Scientist: The target is the PTS EIIA type-4 domain-containing protein from Enterococcus.

Target sequence: MRAIILVGHGLGCIGMKESAEMILGKQDNLFAVPLQTEENITEYIEKLAAFCIKVKEDYSEILFLADIKGGTPAKAAALVSKQHQLPNSQLIMGYHLALVLSSCLDLQKNASGLIAETTPMIQEFSL

Starting minibinder: PTPEVMASVRARVDAMPPDAQDEFHRLLGEALAEDSARRSGGVRFEPPTTRGGALIQLAIAVRAHRRRAERIVDRVERRVRRRARRR

The two are predicted to dock like this:
């Protein structure tokens, strides 16, 4: 079973989880671990590590979705995955709602497949 | 609710042969885009052609009006089964 862990700056990832669940209904395997304004980097890494150690008890695969490439949440996800040898972990940087929805709807698709299907859903519509 | 409908649709599609599954998702995406256009005053978005895109649009439709979305699924499934019998 795949756990999907949203990581990002502030409450944005919590809101993203709520938006996804508004459309899909409750997703027991969808989690959000925000970097809060008052947390230093060490506190955030420790929080994320503690969360991932618990998650791997119930999940055999972890997919991290980080808000932005190169941000502290993305770096922390990569670091925690390495330091705790998280099994079958993947990290996508730069999430949007379609990516989160597709990740929940297709638990067998790998990161590159999820990206290929959902990146085109960012489109201009002429007004 | 939406999780029950989505689980039911996944089970029905998973029971199909792989090429019928691809046809189902393509036709479903087209049908949902057409229904959306009718309900939004003719504003038409390009339909998804992938499983992921079609299922996203289905989840949106189920949330908006469950029974209408289910009728669309049933119609598309019947069309796919008819085409499978001709092969």
């Amino acid at each position: 079973m795949r756990a999907i862990i949203l990581v990002g700056h502030g409450l944005g990832c919590i809101g993203m989880k709520e938006s996804a669940e508004m459309i899909l209904g409750k997703q027991d395997n969808l989690f959000a671990v925000p970097l809060q304004t008052e947390e230093n980097i060490t506190e955030y890494i420790e929080k994320l590590a503690a969360f991932c150690i618990k998650v791997k008890e119930d999940y055999s695969e972890i997919l991290f979705l980080a808000d932005i490439k190169g941000g502290t949440p993305a770096k922390a996800a990569a670091l925690v995955s390495k330091q705790h040898q998280l099994p079958n972990s993947q990290l996508i940087m730069g999430y949007h709602l379609a990516l989160v929805l597709s990740s929940c709807l297709d638990l067998q698709k790998n990161a590159s497949g999820l990206i290929a299907e959902t990146t085109p859903m960012i489109q201009e519509f002429s007004l | 609710p939406t999780p029950e409908v989505m689980a039911s649709v996944r089970a029905r599609v998973d029971a199909m042969p792989p090429d019928a599954q691809d046809e189902f998702h393509r036709l479903l995406g087209e049908a949902l885009a057409e229904d959306s256009a009718r309900r939004s005053g003719g504003v038409r978005f390009e339909p998804p052609t992938t499983r992921g895109g079609a299922l996203i649009q289905l989840a949106i439709a189920v949330r908006a009006h469950r029974r209408r979305a289910e009728r669309i699924v049933d119609r598309v499934e019947r069309r796919v089964r008819r085409r499978a019998r001709r092969r």

Colleague: Every structure and effect here comes from a computed prediction, not a measurement.

Scientist: I only have budget for designs that improve binding. Does glutamine in place of the binder's Arg10 qualify?

Colleague: It doesn't; predicted binding is flat. Arg10, in helix 1, only grazes target Leu105, and glutamine makes no lasting contact, so little seems to be at stake. The starting sequence remains the working design.

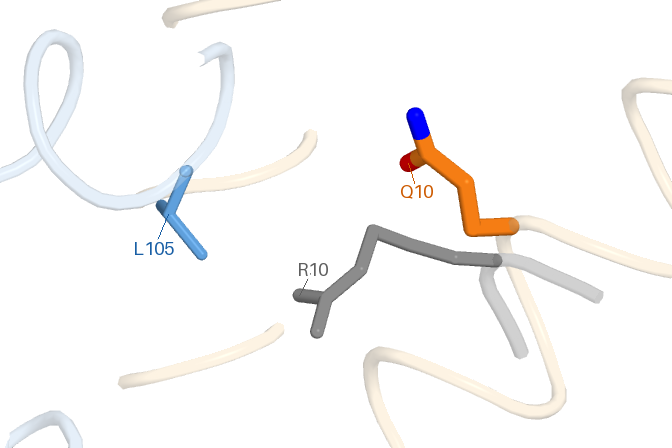
Glutamine in place of Arg10 near Leu105, with the old side chain gray, the new one orange and target residues blue. These views use one predicted model apiece and draw its polar contacts as dashes; the description keeps to bonds found in a majority of the models.

Scientist: Is lysine in place of Val43, with leucine in place of Ile56, deleterious?

Colleague: Yes, predicted binding falls, and the pose becomes uncertain. Loop residue Val43 only brushes target Phe125, but Ile56 in helix 3 rests against target Ala98, Leu101, Ser102 and Met121. Leucine's different branching may suit that patch poorly, though the lysine could also be responsible.

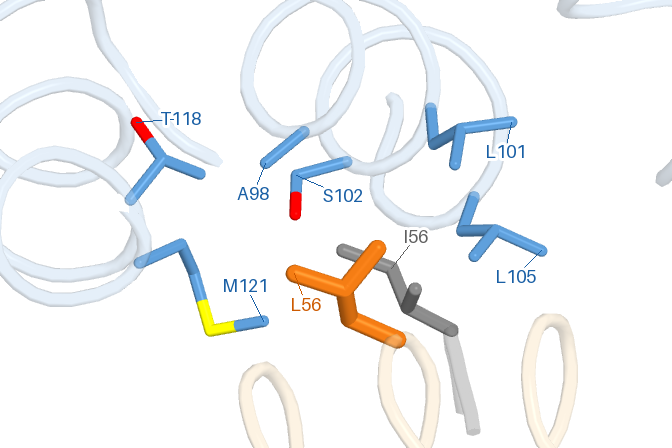
Leucine in place of Ile56, with target Ala98, Leu101, Ser102 and Met121.

Scientist: Predict the consequence of glutamate in place of Ile56 and valine in place of Ala59.

Colleague: Probably weaker engagement, with no reliable placement of the binder. Glutamate would put a charge against a largely nonpolar patch, which is usually costly. Valine also adds bulk in helix 3, where Ala59 skims target Ile23 and Leu24.

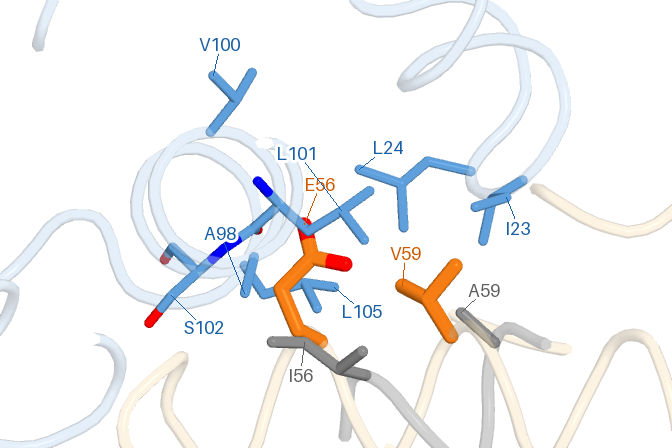
Glutamate in place of Ile56 and valine in place of Ala59, laid onto the earlier pose near target Ile23, Leu24, Ala98 and Leu101.

Scientist: Would aspartate in place of Pro3 and glycine in place of Phe45 bind better or worse than the working design?

Colleague: Worse, by prediction, and the binder's position is in doubt. Pro3 in helix 1 lies against target Leu24 and Gly25, while Phe45 in the loop meets target Phe125. The pair removes nonpolar surface at both sites, and either loss could matter.

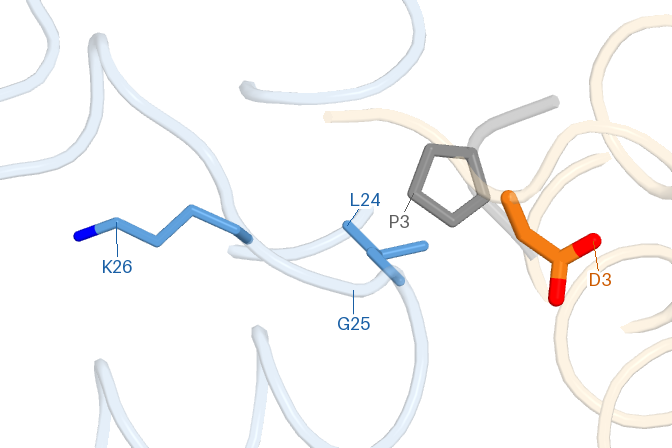
Aspartate in place of Pro3, beside target Leu24, Gly25 and Lys26.

Scientist: Give me a call on isoleucine in place of Arg44 and valine in place of Ile56: keep, cut or indifferent?

Colleague: Indifferent; computed binding is level. Loop position 44 grazes target Phe125 either way. Valine loses target Ala98 but holds Leu101, Ser102 and Met121, perhaps because it branches like isoleucine. Binder Thr2 and Thr50 gain hydrogen bonds to the target backbone, and binder Gln57 meets Met121, which may compensate. Neither replacement is kept.

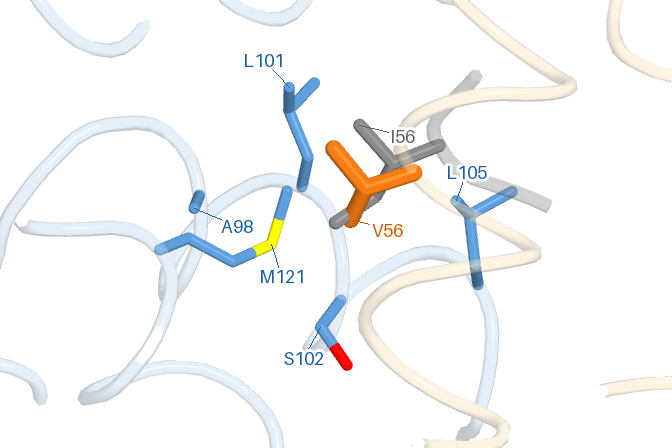
Valine in place of Ile56, with target Ala98, Leu101, Ser102 and Met121.

Scientist: Does asparagine in place of Arg44, with isoleucine in place of Ala59, earn a share of my budget?

Colleague: It doesn't; expected binding goes down, without a trustworthy pose. Position 44 has already accepted a very different side chain, so I suspect crowding at 59, beside target Ile23 and Leu24. The pairing leaves that unproven.

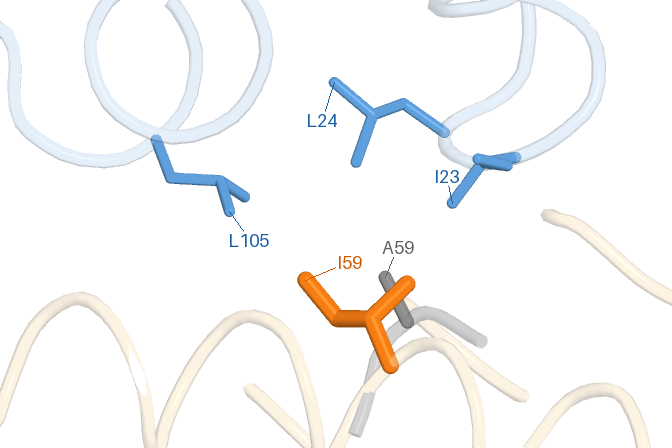
Isoleucine in place of Ala59, near target Ile23, Leu24 and Leu105.

Scientist: Is lysine in place of Arg44, with tryptophan in place of Phe45, harmful?

Colleague: Yes, it is predicted to be, and no dependable pose emerges. Lysine preserves the charge at a marginal contact. Tryptophan is the likelier cause, since its larger rings may not fit where phenylalanine meets target Phe125.

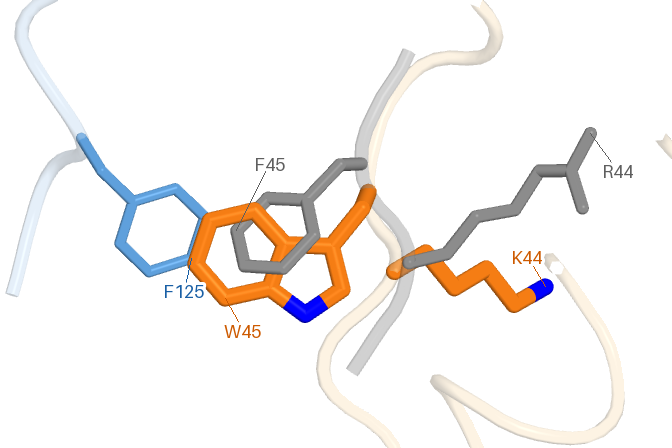
Tryptophan in place of Phe45 and lysine in place of Arg44, near target Phe125.

Scientist: What follows from tryptophan in place of Pro3 and isoleucine in place of Ala59?

Colleague: Probably weaker engagement, with the arrangement unresolved. Both add bulk near target Leu24. Every design enlarging Ala59 has lost ground, though always with a second replacement present.

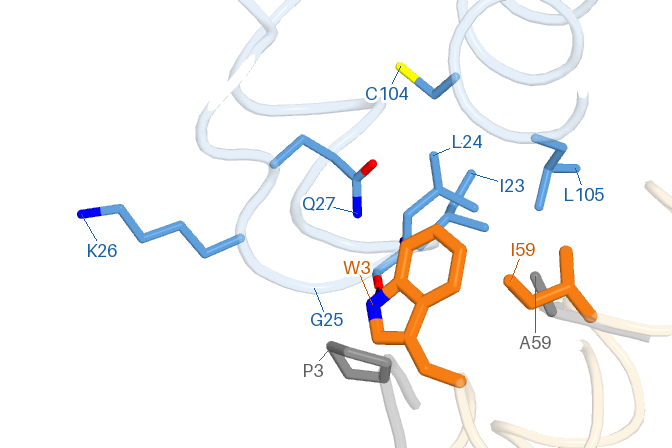
Tryptophan in place of Pro3 and isoleucine in place of Ala59, around target Ile23, Leu24 and Gly25.

Scientist: Better or worse with glycine in place of Arg44 and glutamate in place of Arg79?

Colleague: Neither; the prediction is about the same. Position 44 still skims target Phe125 without a side chain, and position 79 in helix 4 has no stable target contact with either charge. Both arginines look dispensable, but the working design is unchanged.

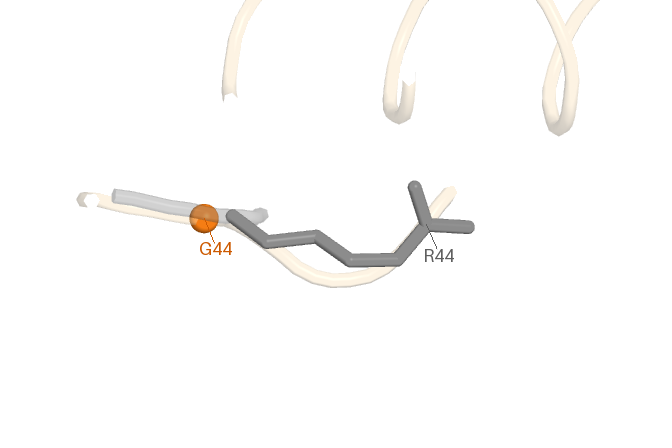
Glycine in place of Arg44, with no target residue close enough to draw.

Scientist: Keep, cut or indifferent on alanine in place of Pro3 and histidine in place of Gly52?

Colleague: Keep; predicted binding improves greatly, and this becomes the working design. Gly52 in helix 3 offers only a backbone hydrogen bond to target Glu117. Histidine retains it, hydrogen-bonds to target Ser102 and Asp106, and fits against both, plus Lys109 and Glu117. Binder Thr50 and Arg51 also gain backbone-mediated bonds to Glu117. Alanine at 3 merely brushes target Leu24, so I infer that the polar ring drives the gain, although the replacements come together.

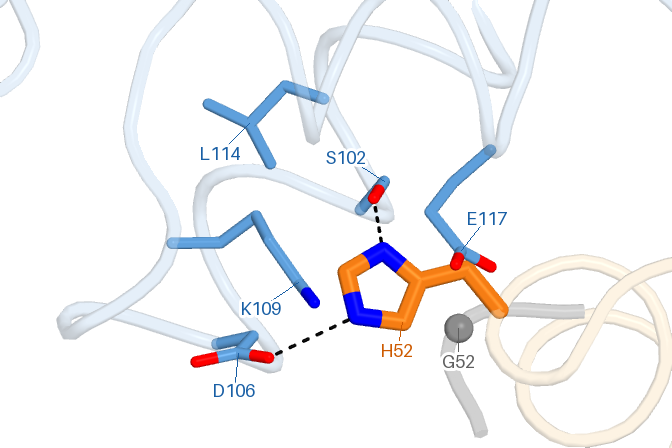
Histidine in place of Gly52, among target Ser102, Asp106, Lys109 and Glu117.

Scientist: Does serine in place of Met6 qualify for the budget?

Colleague: It doesn't; predicted binding drops sharply. Met6 in helix 1 leans on target Leu105, while short, polar serine makes no steady contact. Binder Thr2 loses target Leu24, and binder Arg10 now touches that leucine and hydrogen-bonds to its backbone. Methionine's nonpolar reach seems to hold this helix in position.

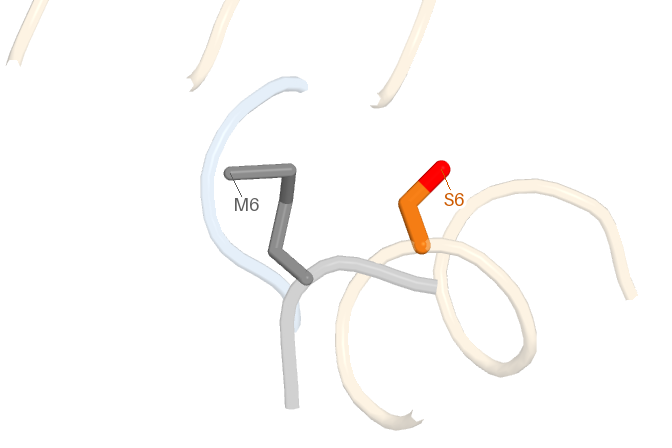
Serine in place of Met6, with the old binder laid onto the new pose and no target residue close enough to draw.

Scientist: Is asparagine in place of His52, with leucine in place of Arg63, deleterious?

Colleague: Yes, modelled binding weakens. Asparagine hydrogen-bonds to target Asp106 and Glu117, but loses the bond to Ser102 and the packing against Asp106 and Lys109. In helix 3, leucine still touches target Met22 but cannot make arginine's hydrogen bond to its backbone. Binder Ala59 gains target Ile23, yet binder Met6 loses Leu105, and binder Thr50 and Arg51 lose their bonds to Glu117. Either replacement could contribute.

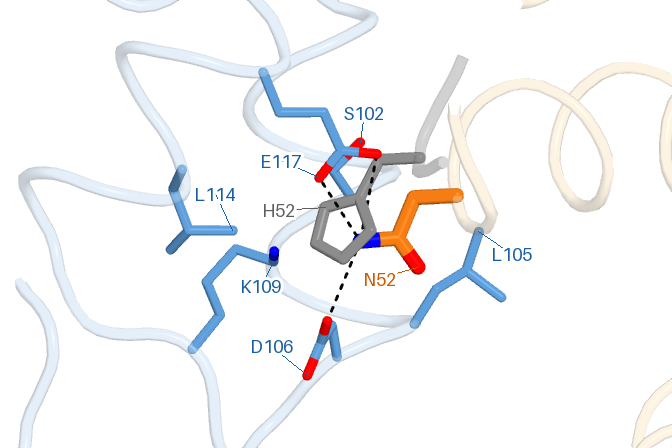
Asparagine in place of His52, with target Ser102, Asp106, Lys109 and Glu117.

Scientist: Predict the effect of aspartate in place of Ala3 and alanine in place of Phe45.

Colleague: Probably much weaker engagement, and the pose is unreliable. This again puts a charge near target Leu24 and removes the ring that meets target Phe125. His52 apparently cannot make up for that combination.

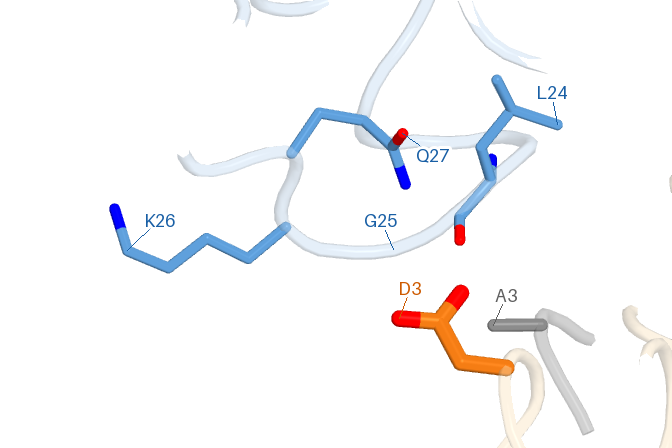
Aspartate in place of Ala3, near target Leu24, Gly25, Lys26 and Gln27.

Scientist: Would methionine in place of Ala3 bind better or worse?

Colleague: Better, by prediction, so it joins the working design. Where alanine hardly reaches target Leu24, methionine settles against both Leu24 and Leu105. A long, flexible, nonpolar chain seems well suited to spanning these leucines. Binder Arg10 also gains a salt bridge to target Asp106.

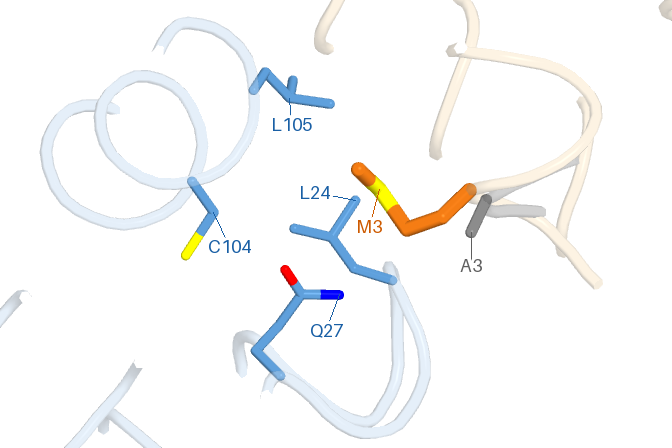
Methionine in place of Ala3, with target Leu24 and Leu105.

Scientist: Your call on isoleucine in place of Arg51?

Colleague: Indifferent; expected binding is flat, so arginine stays. This helix 3 residue forms a salt bridge with target Asp106 but also sits near positively charged target Lys109. Isoleucine removes attraction and repulsion together, which may cancel, and preserves the backbone hydrogen bond to target Glu117.

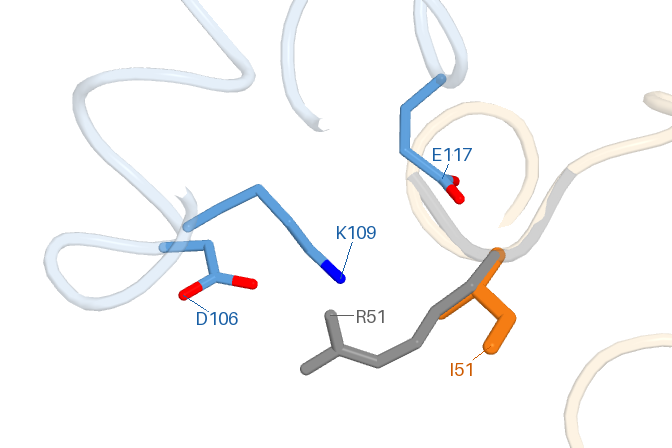
Isoleucine in place of Arg51, near target Asp106, Lys109 and Glu117.

Scientist: Is alanine in place of His52, with histidine in place of Arg63, worth funding?

Colleague: It isn't; computed binding goes down. Alanine keeps only the contacts with target Glu117, giving up Ser102, Asp106 and Lys109, and binder Arg51 loses its bond to Glu117. Histidine at 63 reproduces arginine's contacts with target Met22 and Ile23, which points to position 52 as the likely cause.

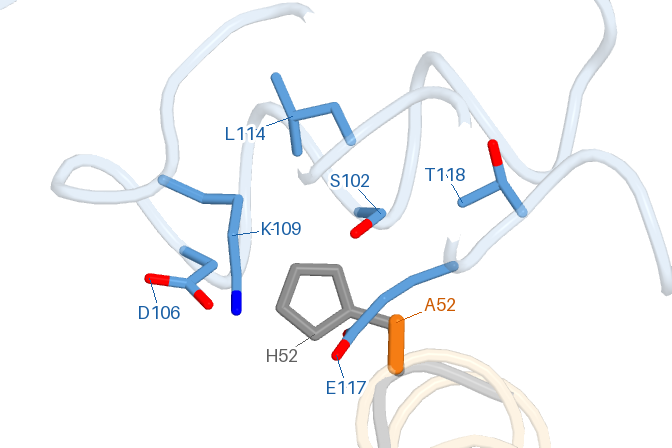
Alanine in place of His52, with target Ser102, Asp106, Lys109 and Glu117.

Scientist: Is lysine in place of Arg63 deleterious?

Colleague: No, it is predicted to be neutral, and arginine stays. Lysine gives up the packing on target Met22 and Ile23 but still hydrogen-bonds to the Met22 backbone. That suggests the bond counts for more than the packing here.

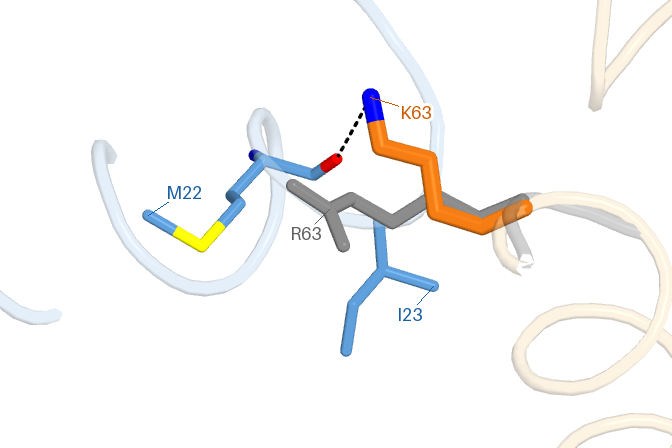
Lysine in place of Arg63, beside target Met22 and Ile23.

Scientist: Predict the consequence of proline in place of Glu46 and leucine in place of Gln57.

Colleague: Probably stronger engagement, and both enter the working design. Loop residue Glu46 has no lasting target contact, whereas proline nestles against target Gln123 and Phe125 and may stiffen the loop. In helix 3, Gln57 grazes target Met121, and leucine has no steady contact. The contacts favor proline as the explanation, but neither replacement is tested alone.

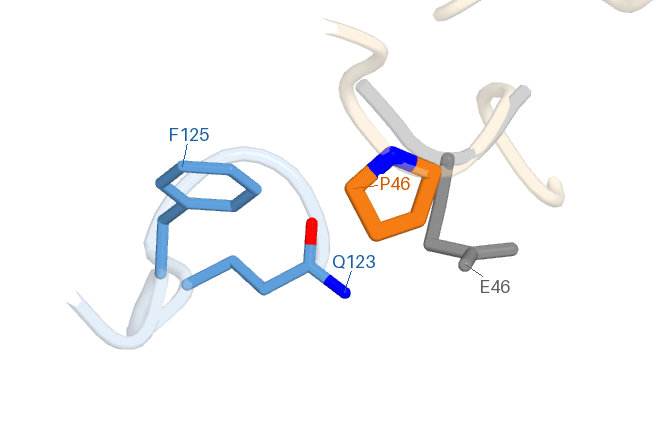
Proline in place of Glu46, against target Gln123 and Phe125.

Scientist: Which design is best overall?

Colleague: That one, carrying Met3, Pro46, His52 and Leu57. Its predicted binding is far better than at the start, and its modelled interface is confident.

Final sequence: PTMEVMASVRARVDAMPPDAQDEFHRLLGEALAEDSARRSGGVRFPPPTTRHGALILLAIAVRAHRRRAERIVDRVERRVRRRARRR

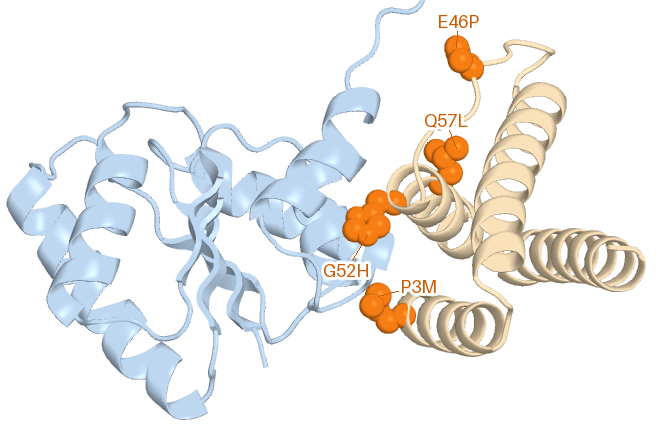
The final complex, with the target pale blue, the binder pale orange and the changed side chains as orange spheres.

Scientist: What does this target want from a binder?

Colleague: The predictions favor long nonpolar side chains on helix 1, with Met3 against target Leu24 and Leu105, and Met6 against Leu105. In the loop, they favor Phe45 and Pro46 beside target Phe125. On helix 3, they favor histidine at 52, for its packing and hydrogen bonds around target Ser102 and Asp106; isoleucine or valine at 56, against target Leu101 and Met121; and a hydrogen-bond donor at 63, for the target's Met22 backbone. Binder positions 44, 51 and 79 look tolerant.

The clearest thing to avoid is serine at 6. On the less certain evidence of paired replacements, the predictions also disfavor aspartate or tryptophan at 3, shrinking or enlarging Phe45, smaller residues at 52, leucine or glutamate at 56, and added bulk at 59.